# Side-chain substitutions in a minibinder against a plant Band 7 domain protein

The target is a Band 7 domain-containing protein from seed plants (Spermatophyta), and the sequence used may represent one domain of it.

Target sequence: MGNLFCCVQVGQSTVAIKERFGRFEDVLEPGCHCLPCFLGSQLAGHLSLRLQQLDVRCETKTKDNVFVNVVASIQYRALADKASDAFYKLTDTRKQIQSYVFDVIRASVPKLNLDDVFEQKTEIAKAVEEELEKAMSAYGYEIAQTLIVDIEPDVHVKRAMNEINAGKISSRNE

Starting design: GHHRDYAGEQATRFLEELVRYIEEHPDEEFSIEYIDNLISIVKRFMRRYGGKHQRRLQRILERLRRVRNQ

Backbone model:
Amino acid sequence: MGNLFCCVQVGQSTVAIKERFGRFEDVLEPGCHCLPCFLGSQLAGHLSLRLQQLDVRCETKTKDNVFVNVVASIQYRALADKASDAFYKLTDTRKQIQSYVFDVIRASVPKLNLDDVFEQKTEIAKAVEEELEKAMSAYGYEIAQTLIVDIEPDVHVKRAMNEINAGKISSRNE
Amino acid sequence: GHHRDYAGEQATRFLEELVRYIEEHPDEEFSIEYIDNLISIVKRFMRRYGGKHQRRLQRILERLRRVRNQ
């Protein structure tokens, strides 16, 4: 009798996901909760509501054919009122964010000359943030901030040079 | 202003890093077309950014011309 209940403590800035017979039932807020485990109630897991940061490194090429690594910093968090979406809908939230960041940057940077990329970092970051907010809200996440933190030469310049190498230029120029 | 100076500093550092890589890796056989494109870009930067970057950009230009003549 006294061991028929499961007491769980939900920490601050987290929520717990409660299931009954394997089906989602409720989101448990911070505090102590007692679950009637003998009635099929169980804890499916915890979800952090804390701000998280992901750095994404995207390799691309400018309009004037300079290869760059664009480094974006994404700050995001799950929303308490969409916690079931955030818990159940994505296996790998970070990979999903990375994919959207790649998509926007690889659509945006090739339209810009190199100097424009440096001067329009804020506009590029805004475009990424807008697309991420639209896409990630369906999964119960919000994007708190998006920044372009660095633009570096791509260490793989060799691959681009090999495709237009001096051998082809030499055979053509004669 | 301050945004143009900030962007100019980042762009100049980018070009310095890229030229250093090209100089340190002669075995990668950078095409004359690629080097000429970079020279054109540096000249555009020299027109766009103020005097505080001019000496560095001029030095980058000279280094690229040296690489081109090899």
């Amino acid at each position: 009798m006294g061991n028929l209940f499961c007491c769980v403590q939900v920490g601050q800035s987290t929520v717990a996901i409660k299931e009954r017979f394997g089906r989602f039932e409720d989101v448990l807020e911070p505090g102590c909760h007692c679950l009637p485990c003998f009635l099929g109630s169980q804890l499916a897991g915890h979800l952090s509501l804390r701000l998280q940061q992901l750095d994404v490194r995207c390799e691309t090429k400018t309009k004037d054919n300079v290869f760059v690594n664009v480094v974006a910093s994404i700050q995001y968090r799950a929303l308490a009122d969409k916690a079931s979406d955030a818990f159940y809908k994505l296996t790998d939230t970070r990979k999903q964010i990375q994919s959207y960041v790649f998509d926007v940057i690889r659509a945006s940077v090739p339209k810009l000359n190199l100097d424009d990329v440096f001067e329009q970092k804020t506009e590029i970051a805004k475009a990424v943030e807008e697309e991420l907010e639209k896409a990630m809200s369906a999964y119960g996440y919000e994007i708190a901030q998006t920044l372009i933190v660095d633009i570096e030469p791509d260490v793989h310049v060799k691959r681009a040079m090999n495709e237009i190498n001096a051998g082809k230029i030499s055979s053509r120029n004669e | 202003g301050h945004h143009r100076d900030y962007a100019g500093e980042q762009a100049t550092r980018f070009l310095e890093e890229l030229v250093r890589y090209i100089e340190e890796h002669p075995d990668e056989e950078f095409s004359i077309e690629y080097i000429d494109n970079l020279i054109s870009i540096v000249k555009r930067f020299m027109r766009r950014y103020g005097g505080k970057h001019q000496r560095r950009l001029q030095r980058i230009l000279e280094r690229l011309r040296r690489v081109r003549n090899q």

The 70-residue binder meets the target with two helices and the loop between them. On helix 1, Ala7, Gln10 and Ala11 lie against the target's Phe118, and Phe14 sits among the target's Val66, Val68, Leu114, Phe118, Ile151, Glu152 and Pro153. The binder's loop reaches Val157, Lys158 and Met161 on a target helix. On binder helix 2, Arg44 forms salt bridges with the target's Asp64 and Asp115, and Arg48 with Asp115, Asp116 and Glu119.

All structures and binding outcomes described here are computed, not measured. Each round alters the baseline, the best design up to that point, and is compared with it.

## Helix 1 at the hydrophobic patch

Round 1 makes the substitution L15Y, at a helix 1 leucine that only grazes the target's Leu114. Predicted affinity is essentially unchanged, and the baseline stands. The tyrosine rests more fully against Leu114, but the binder's Phe45 loses that same partner and its Glu28 leaves the target's Lys158. The gain and the losses may offset each other.

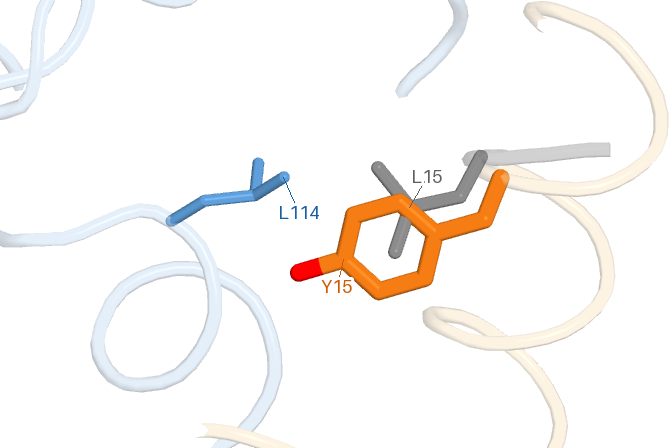
L15Y beside the target's Leu114, with the old side chain in gray, the new one in orange and target residues in blue. The close-ups each come from a single predicted structure, whose polar contacts are dashed; a bond that most other predictions lack is treated as absent in the text.

Round 2 introduces F14R, replacing the ring that lies between the target's Val66, Val68, Leu114, Phe118 and the stretch from Ile151 to Pro153. The variant is a far poorer predicted binder and is dropped. It cannot be placed reliably on the target, so its contacts are unknown. A likely cause is the cost of burying a charged group among mostly nonpolar side chains.

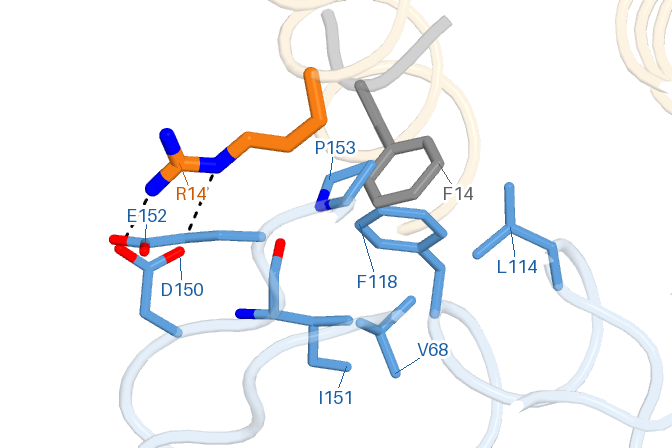
F14R with the target's Val68, Leu114, Phe118 and Asp150 through Pro153.

## The loop and helix 2

In round 3, S31Q lengthens a loop residue that brushes the target's Met161. Predicted affinity rises, and the variant becomes the baseline. Gln31 makes no consistent contact with the target in this model, while the binder's Glu28 and Phe30 lose their contacts with the target's Lys158 and Val157. These changes do not explain the gain.

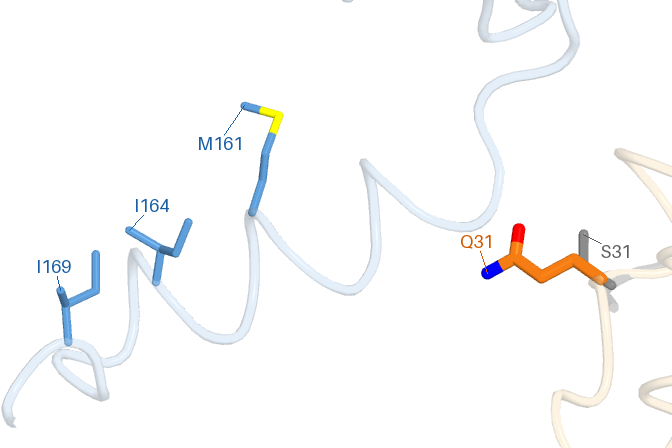
S31Q near the target's Met161, Ile164 and Ile169.

Round 4 tests F45I on helix 2, where the phenylalanine lies against the target's Leu114 and Asp115. This design is a better predicted binder and is carried forward. Ile45 keeps only the Asp115 contact. The binder's neighboring Arg44 gains a contact with the target's Asn113, and its Gln10 loses a hydrogen bond to the target's Lys121. The smaller side chain may let helix 2 settle more comfortably against this part of the target.

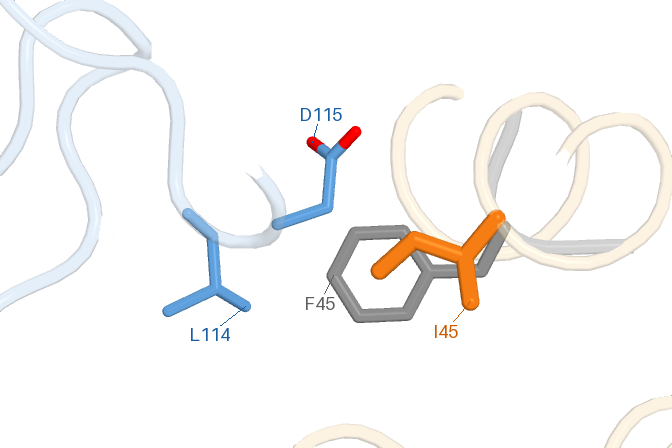
F45I with the target's Leu114 and Asp115, the old binder superimposed on the new pose.

## The Phe118 face and the Lys158 edge

Round 5 applies F14L to the phenylalanine in the target's hydrophobic patch. The variant scores level with the baseline, so Phe14 stays. Leucine no longer reaches the target's Val66 and Val68, but it keeps Leu114, Phe118, Ile151, Glu152 and Pro153. Among other shifts, the binder's Tyr6 picks up the target's Phe118 and Lys121. Set beside the arginine result, this suggests that nonpolar character matters more here than an aromatic ring.

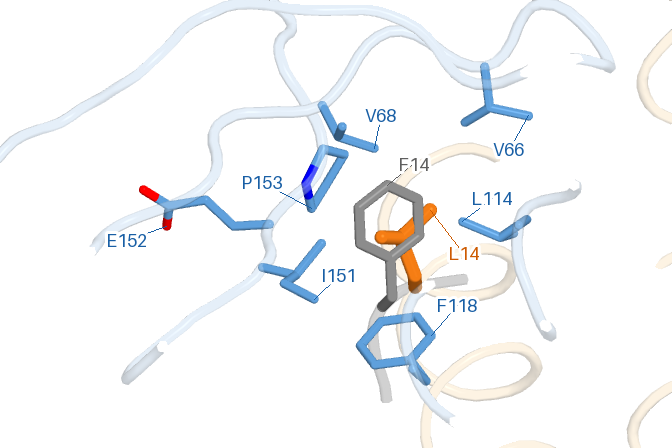
F14L among the target's Val66, Val68, Leu114, Phe118, Ile151, Glu152 and Pro153.

Round 6 combines E28S in the loop with L38V on helix 2. The original residues make only marginal contact with the target's Lys158 and Val66, respectively. Predicted affinity holds steady, and neither substitution is kept. Both shorter side chains fall out of regular contact, while the binder's Gln10, Ile41 and Arg48 add contacts with the target's Lys121, Leu114 and Glu119. The two original side chains probably contribute little, although opposing effects cannot be excluded.

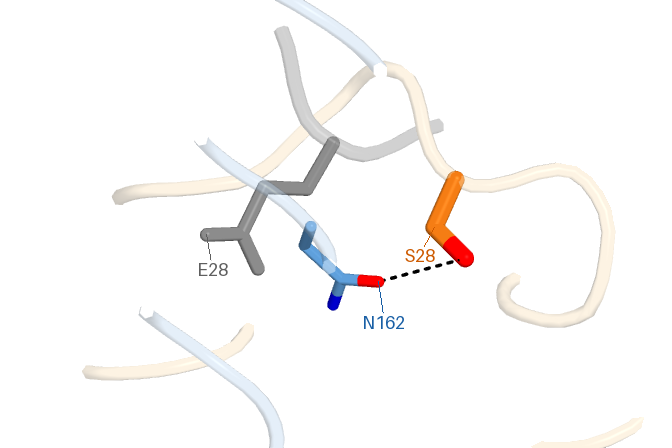
E28S near the target's Asn162, with the old binder overlaid on the new pose.

In round 7, A7G removes a helix 1 methyl group that rests on the target's Phe118 and Glu119. The result is neither a better nor a poorer predicted binder, and Ala7 remains. Glycine is left with faint contact to both residues, and the binder's Gln10 regains its hydrogen bond to the target's Lys121. The methyl group appears to be dispensable.

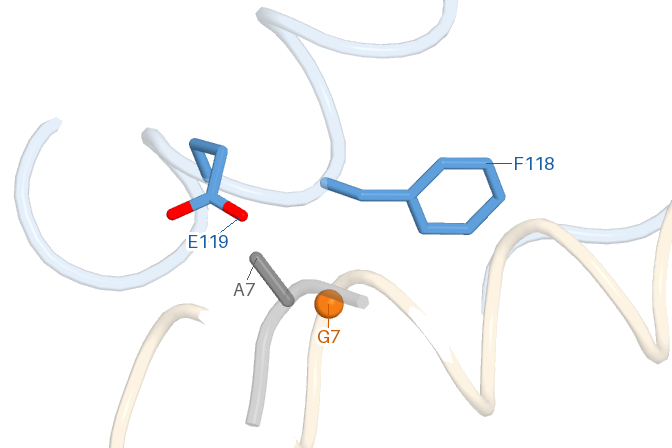
A7G next to the target's Phe118 and Glu119.

Round 8 pairs R4N, where the arginine skims the target's Glu119, with E28Y, where the glutamate skims the target's Lys158. The design scores about even with the baseline and is set aside. Asn4 stays just as distant from Glu119, while Tyr28 lies against Lys158 and the binder's Arg48 leans onto Glu119. An aromatic ring can suit the long hydrocarbon portion of a lysine, but at the rim of the interface that contact may be worth little.

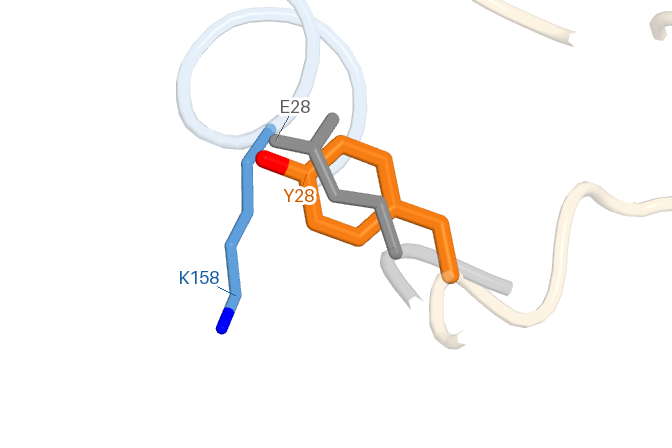
E28Y alongside the target's Lys158.

Round 9 makes Q10G and Q31P together. In the baseline model, the binder's Gln10 lies against the target's Phe118, and its Gln31 now rests on the target's Met161. The variant scores above the baseline and replaces it. Gly10 retains only a trace of the Phe118 contact, Pro31 keeps the contact with Met161, and the binder's Arg48 gains one with the target's Glu119. Proline may stiffen the loop while offering methionine a nonpolar surface, but neither substitution is tested alone, so the credit cannot be assigned.

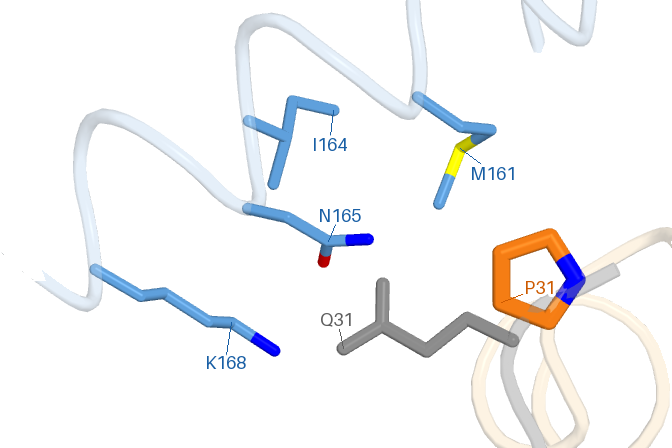
Q31P with the target's Met161, Ile164, Asn165 and Lys168.

## Around Pro153 and the acidic patch

Round 10 reverses a charge on helix 1 with E17R. The glutamate touches the target's Pro153 and sits near its Glu152, which is also negative. Predicted affinity stays where it was, and the baseline is retained. Arg17 forms salt bridges with the target's Asp150 and Glu152 and lies along Glu152 and Pro153. The charges now match well, but salt bridges at an exposed edge compete with water, which may be why no benefit appears.

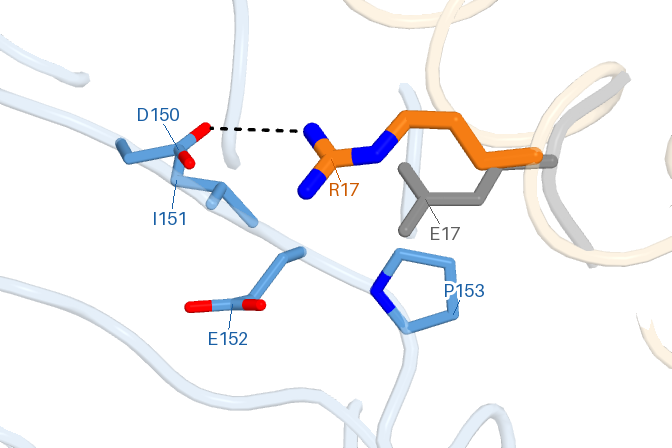
E17R with the target's Asp150, Ile151, Glu152 and Pro153.

Round 11 tests F14D, again at the ring enclosed by the target's Leu114, Phe118, Pro153 and their neighbors. Predicted affinity falls sharply, and the substitution is rejected. The model yields no dependable bound arrangement. Aspartate is too short to fill the site and would presumably have to shed water to enter it. Since both charges fare badly while leucine is tolerated, the site seems to need a nonpolar occupant.

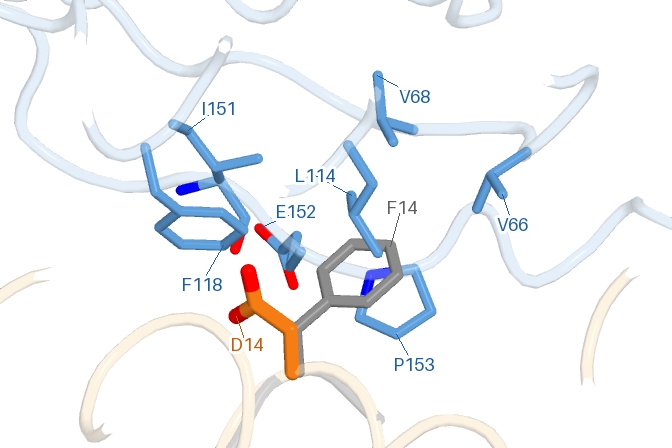
F14D, superimposed on the earlier design's pose, among the target's Val66, Val68, Leu114, Phe118 and Ile151 through Pro153.

In round 12, Y34T replaces a helix 2 tyrosine that spans the target's Phe67, Val157 and Met161. The variant is a comparable predicted binder and is not adopted. Threonine has no lasting contact with the target. The ring's hydrophobic contacts therefore seem to add less than their appearance in the model suggests.

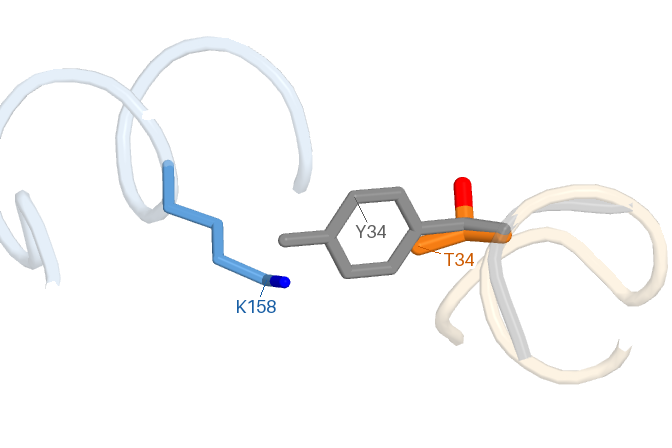
Y34T near the target's Lys158, with the old binder placed on the new pose.

Round 13 introduces R44W on helix 2, where the arginine bridges the target's Asp64 and Asp115 and touches its Asn113. The design scores far below the baseline and is discarded. No trustworthy complex emerges. Tryptophan cannot form the salt bridges and would set a rigid, bulky ring between the aspartates. Lost charge, added bulk or both could be responsible.

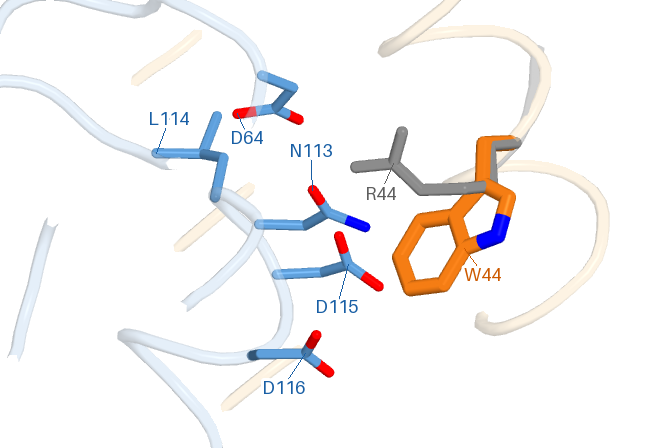
R44W, overlaid on the earlier design's pose, with the target's Asp64 and Asn113 through Asp116.

## The margins of helix 1 and the loop

Round 14 makes Y21N, at a helix 1 tyrosine that hydrogen-bonds to the backbone of the target's Val155. There is no clear change in predicted affinity, and Tyr21 stays. Asn21 lacks that bond and just reaches the target's Pro153, while the binder's Glu17 is no longer close to the target's Glu152. The hydrogen bond may be of little value, or reduced repulsion may make up for its loss.

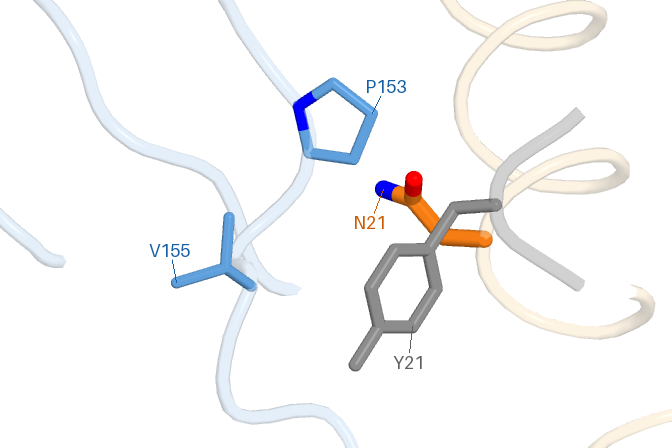
Y21N near the target's Pro153 and Val155.

In round 15, E17D shortens the acidic side chain that lies on the target's Pro153 and near its Glu152. The variant scores on a par with the baseline, which stands. Asp17 keeps the Pro153 contact without approaching Glu152 so closely. As with arginine, easing the apparent repulsion brings no gain, suggesting that it costs little.

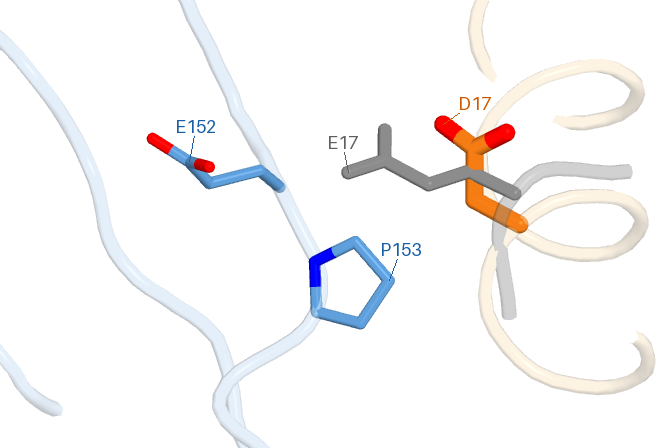
E17D beside the target's Glu152 and Pro153.

Round 16 combines A7K and E17M on helix 1. The alanine touches the target's Phe118 and Glu119, and the glutamate adjoins its Glu152 and Pro153. Predicted affinity is about the same, and the pair is not carried forward. Lys7 only grazes Glu119 and forms no salt bridge, Met17 rests on Pro153, and the binder's Arg48 stops lying against Glu119. Both positions probably have enough room to accept a long, flexible side chain.

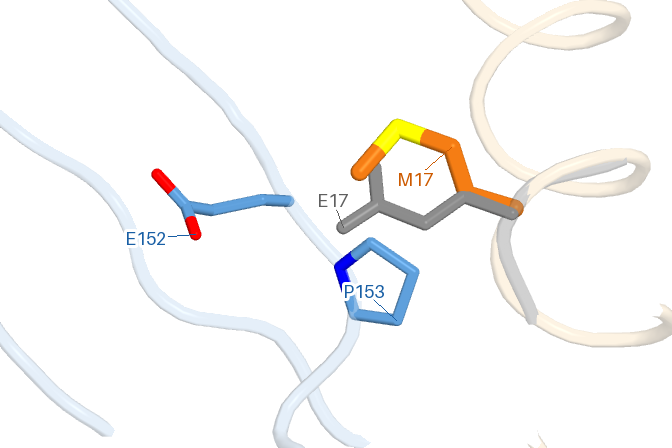
E17M with the target's Glu152 and Pro153.

Round 17 tests D27E, at a loop aspartate in slight contact with the target's Lys158. The design is an equivalent predicted binder, so Asp27 is retained. The longer glutamate finds no regular partner on the target. Together with the results at position 28, this suggests that this stretch of the loop has little influence.

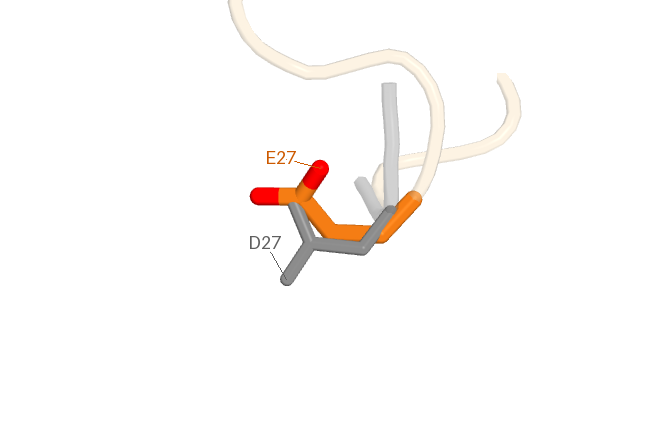
D27E, with no target residue near enough to be drawn.

Round 18 makes A11F and E17F. The binder's Ala11 sits against the target's Phe118, and its Glu17 lies on the target's Pro153, near Glu152. The variant is a much poorer predicted binder and is dropped. Its position on the target is too uncertain for contacts to be read. Because position 17 accepts arginine, aspartate and methionine, crowding between Phe11 and the target's Phe118 is the likelier cause, but the two substitutions are not separated.

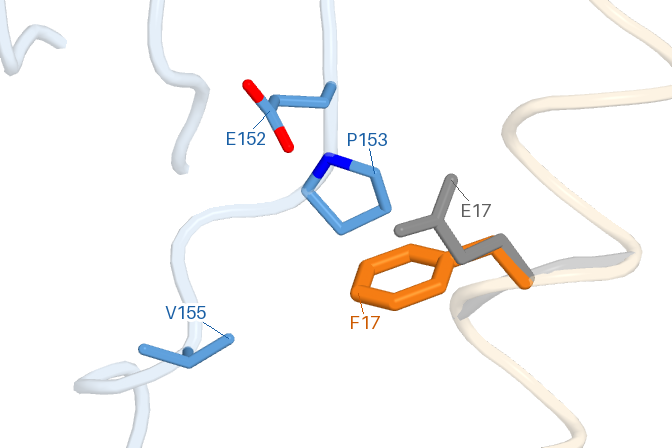
E17F, superimposed on the earlier design's pose, with the target's Glu152, Pro153 and Val155.

## What the target favors

The best design is the one from round 9, which carries Q10G, S31P (by way of glutamine) and F45I. It is a far better predicted binder than the starting design, and its interface is modelled with confidence.

Final design: GHHRDYAGEGATRFLEELVRYIEEHPDEEFPIEYIDNLISIVKRIMRRYGGKHQRRLQRILERLRRVRNQ

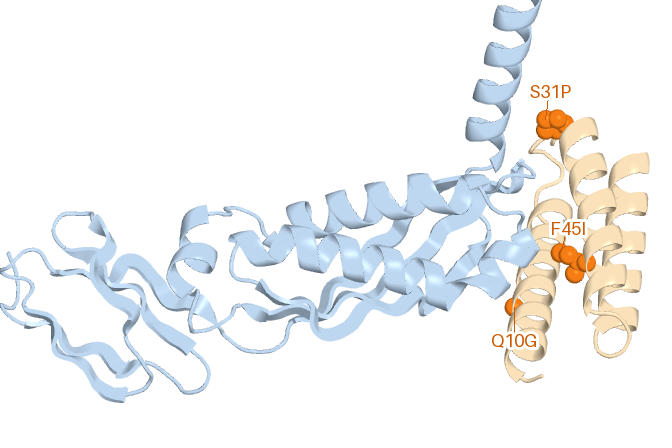
The final complex, with the target in pale blue, the binder in pale orange and the side chains that differ from the start as orange spheres.

The predictions favor a binder with two anchors. One is a sizable nonpolar side chain at position 14, either phenylalanine or leucine, in the patch around the target's Leu114, Phe118, Ile151 and Pro153. The other is arginine at position 44, between the target's Asp64 and Asp115. The binder's Arg48 also pairs with the target's Asp115 and Asp116, though its importance is untested.

Around these anchors, the predictions prefer isoleucine to phenylalanine at binder position 45. They also prefer glutamine to serine at position 31, and favor proline there further when it comes with Gly10. Binder positions 7, 15, 17, 21, 27 and 34 tolerate change, as do 4, 28 and 38 in the pairs tested, and new contacts at these margins bring no predicted gain.

The features to avoid are a charge of either sign at position 14, tryptophan in place of Arg44, and phenylalanines at positions 11 and 17 together. Keeping position 11 small against the target's Phe118 is the cautious choice.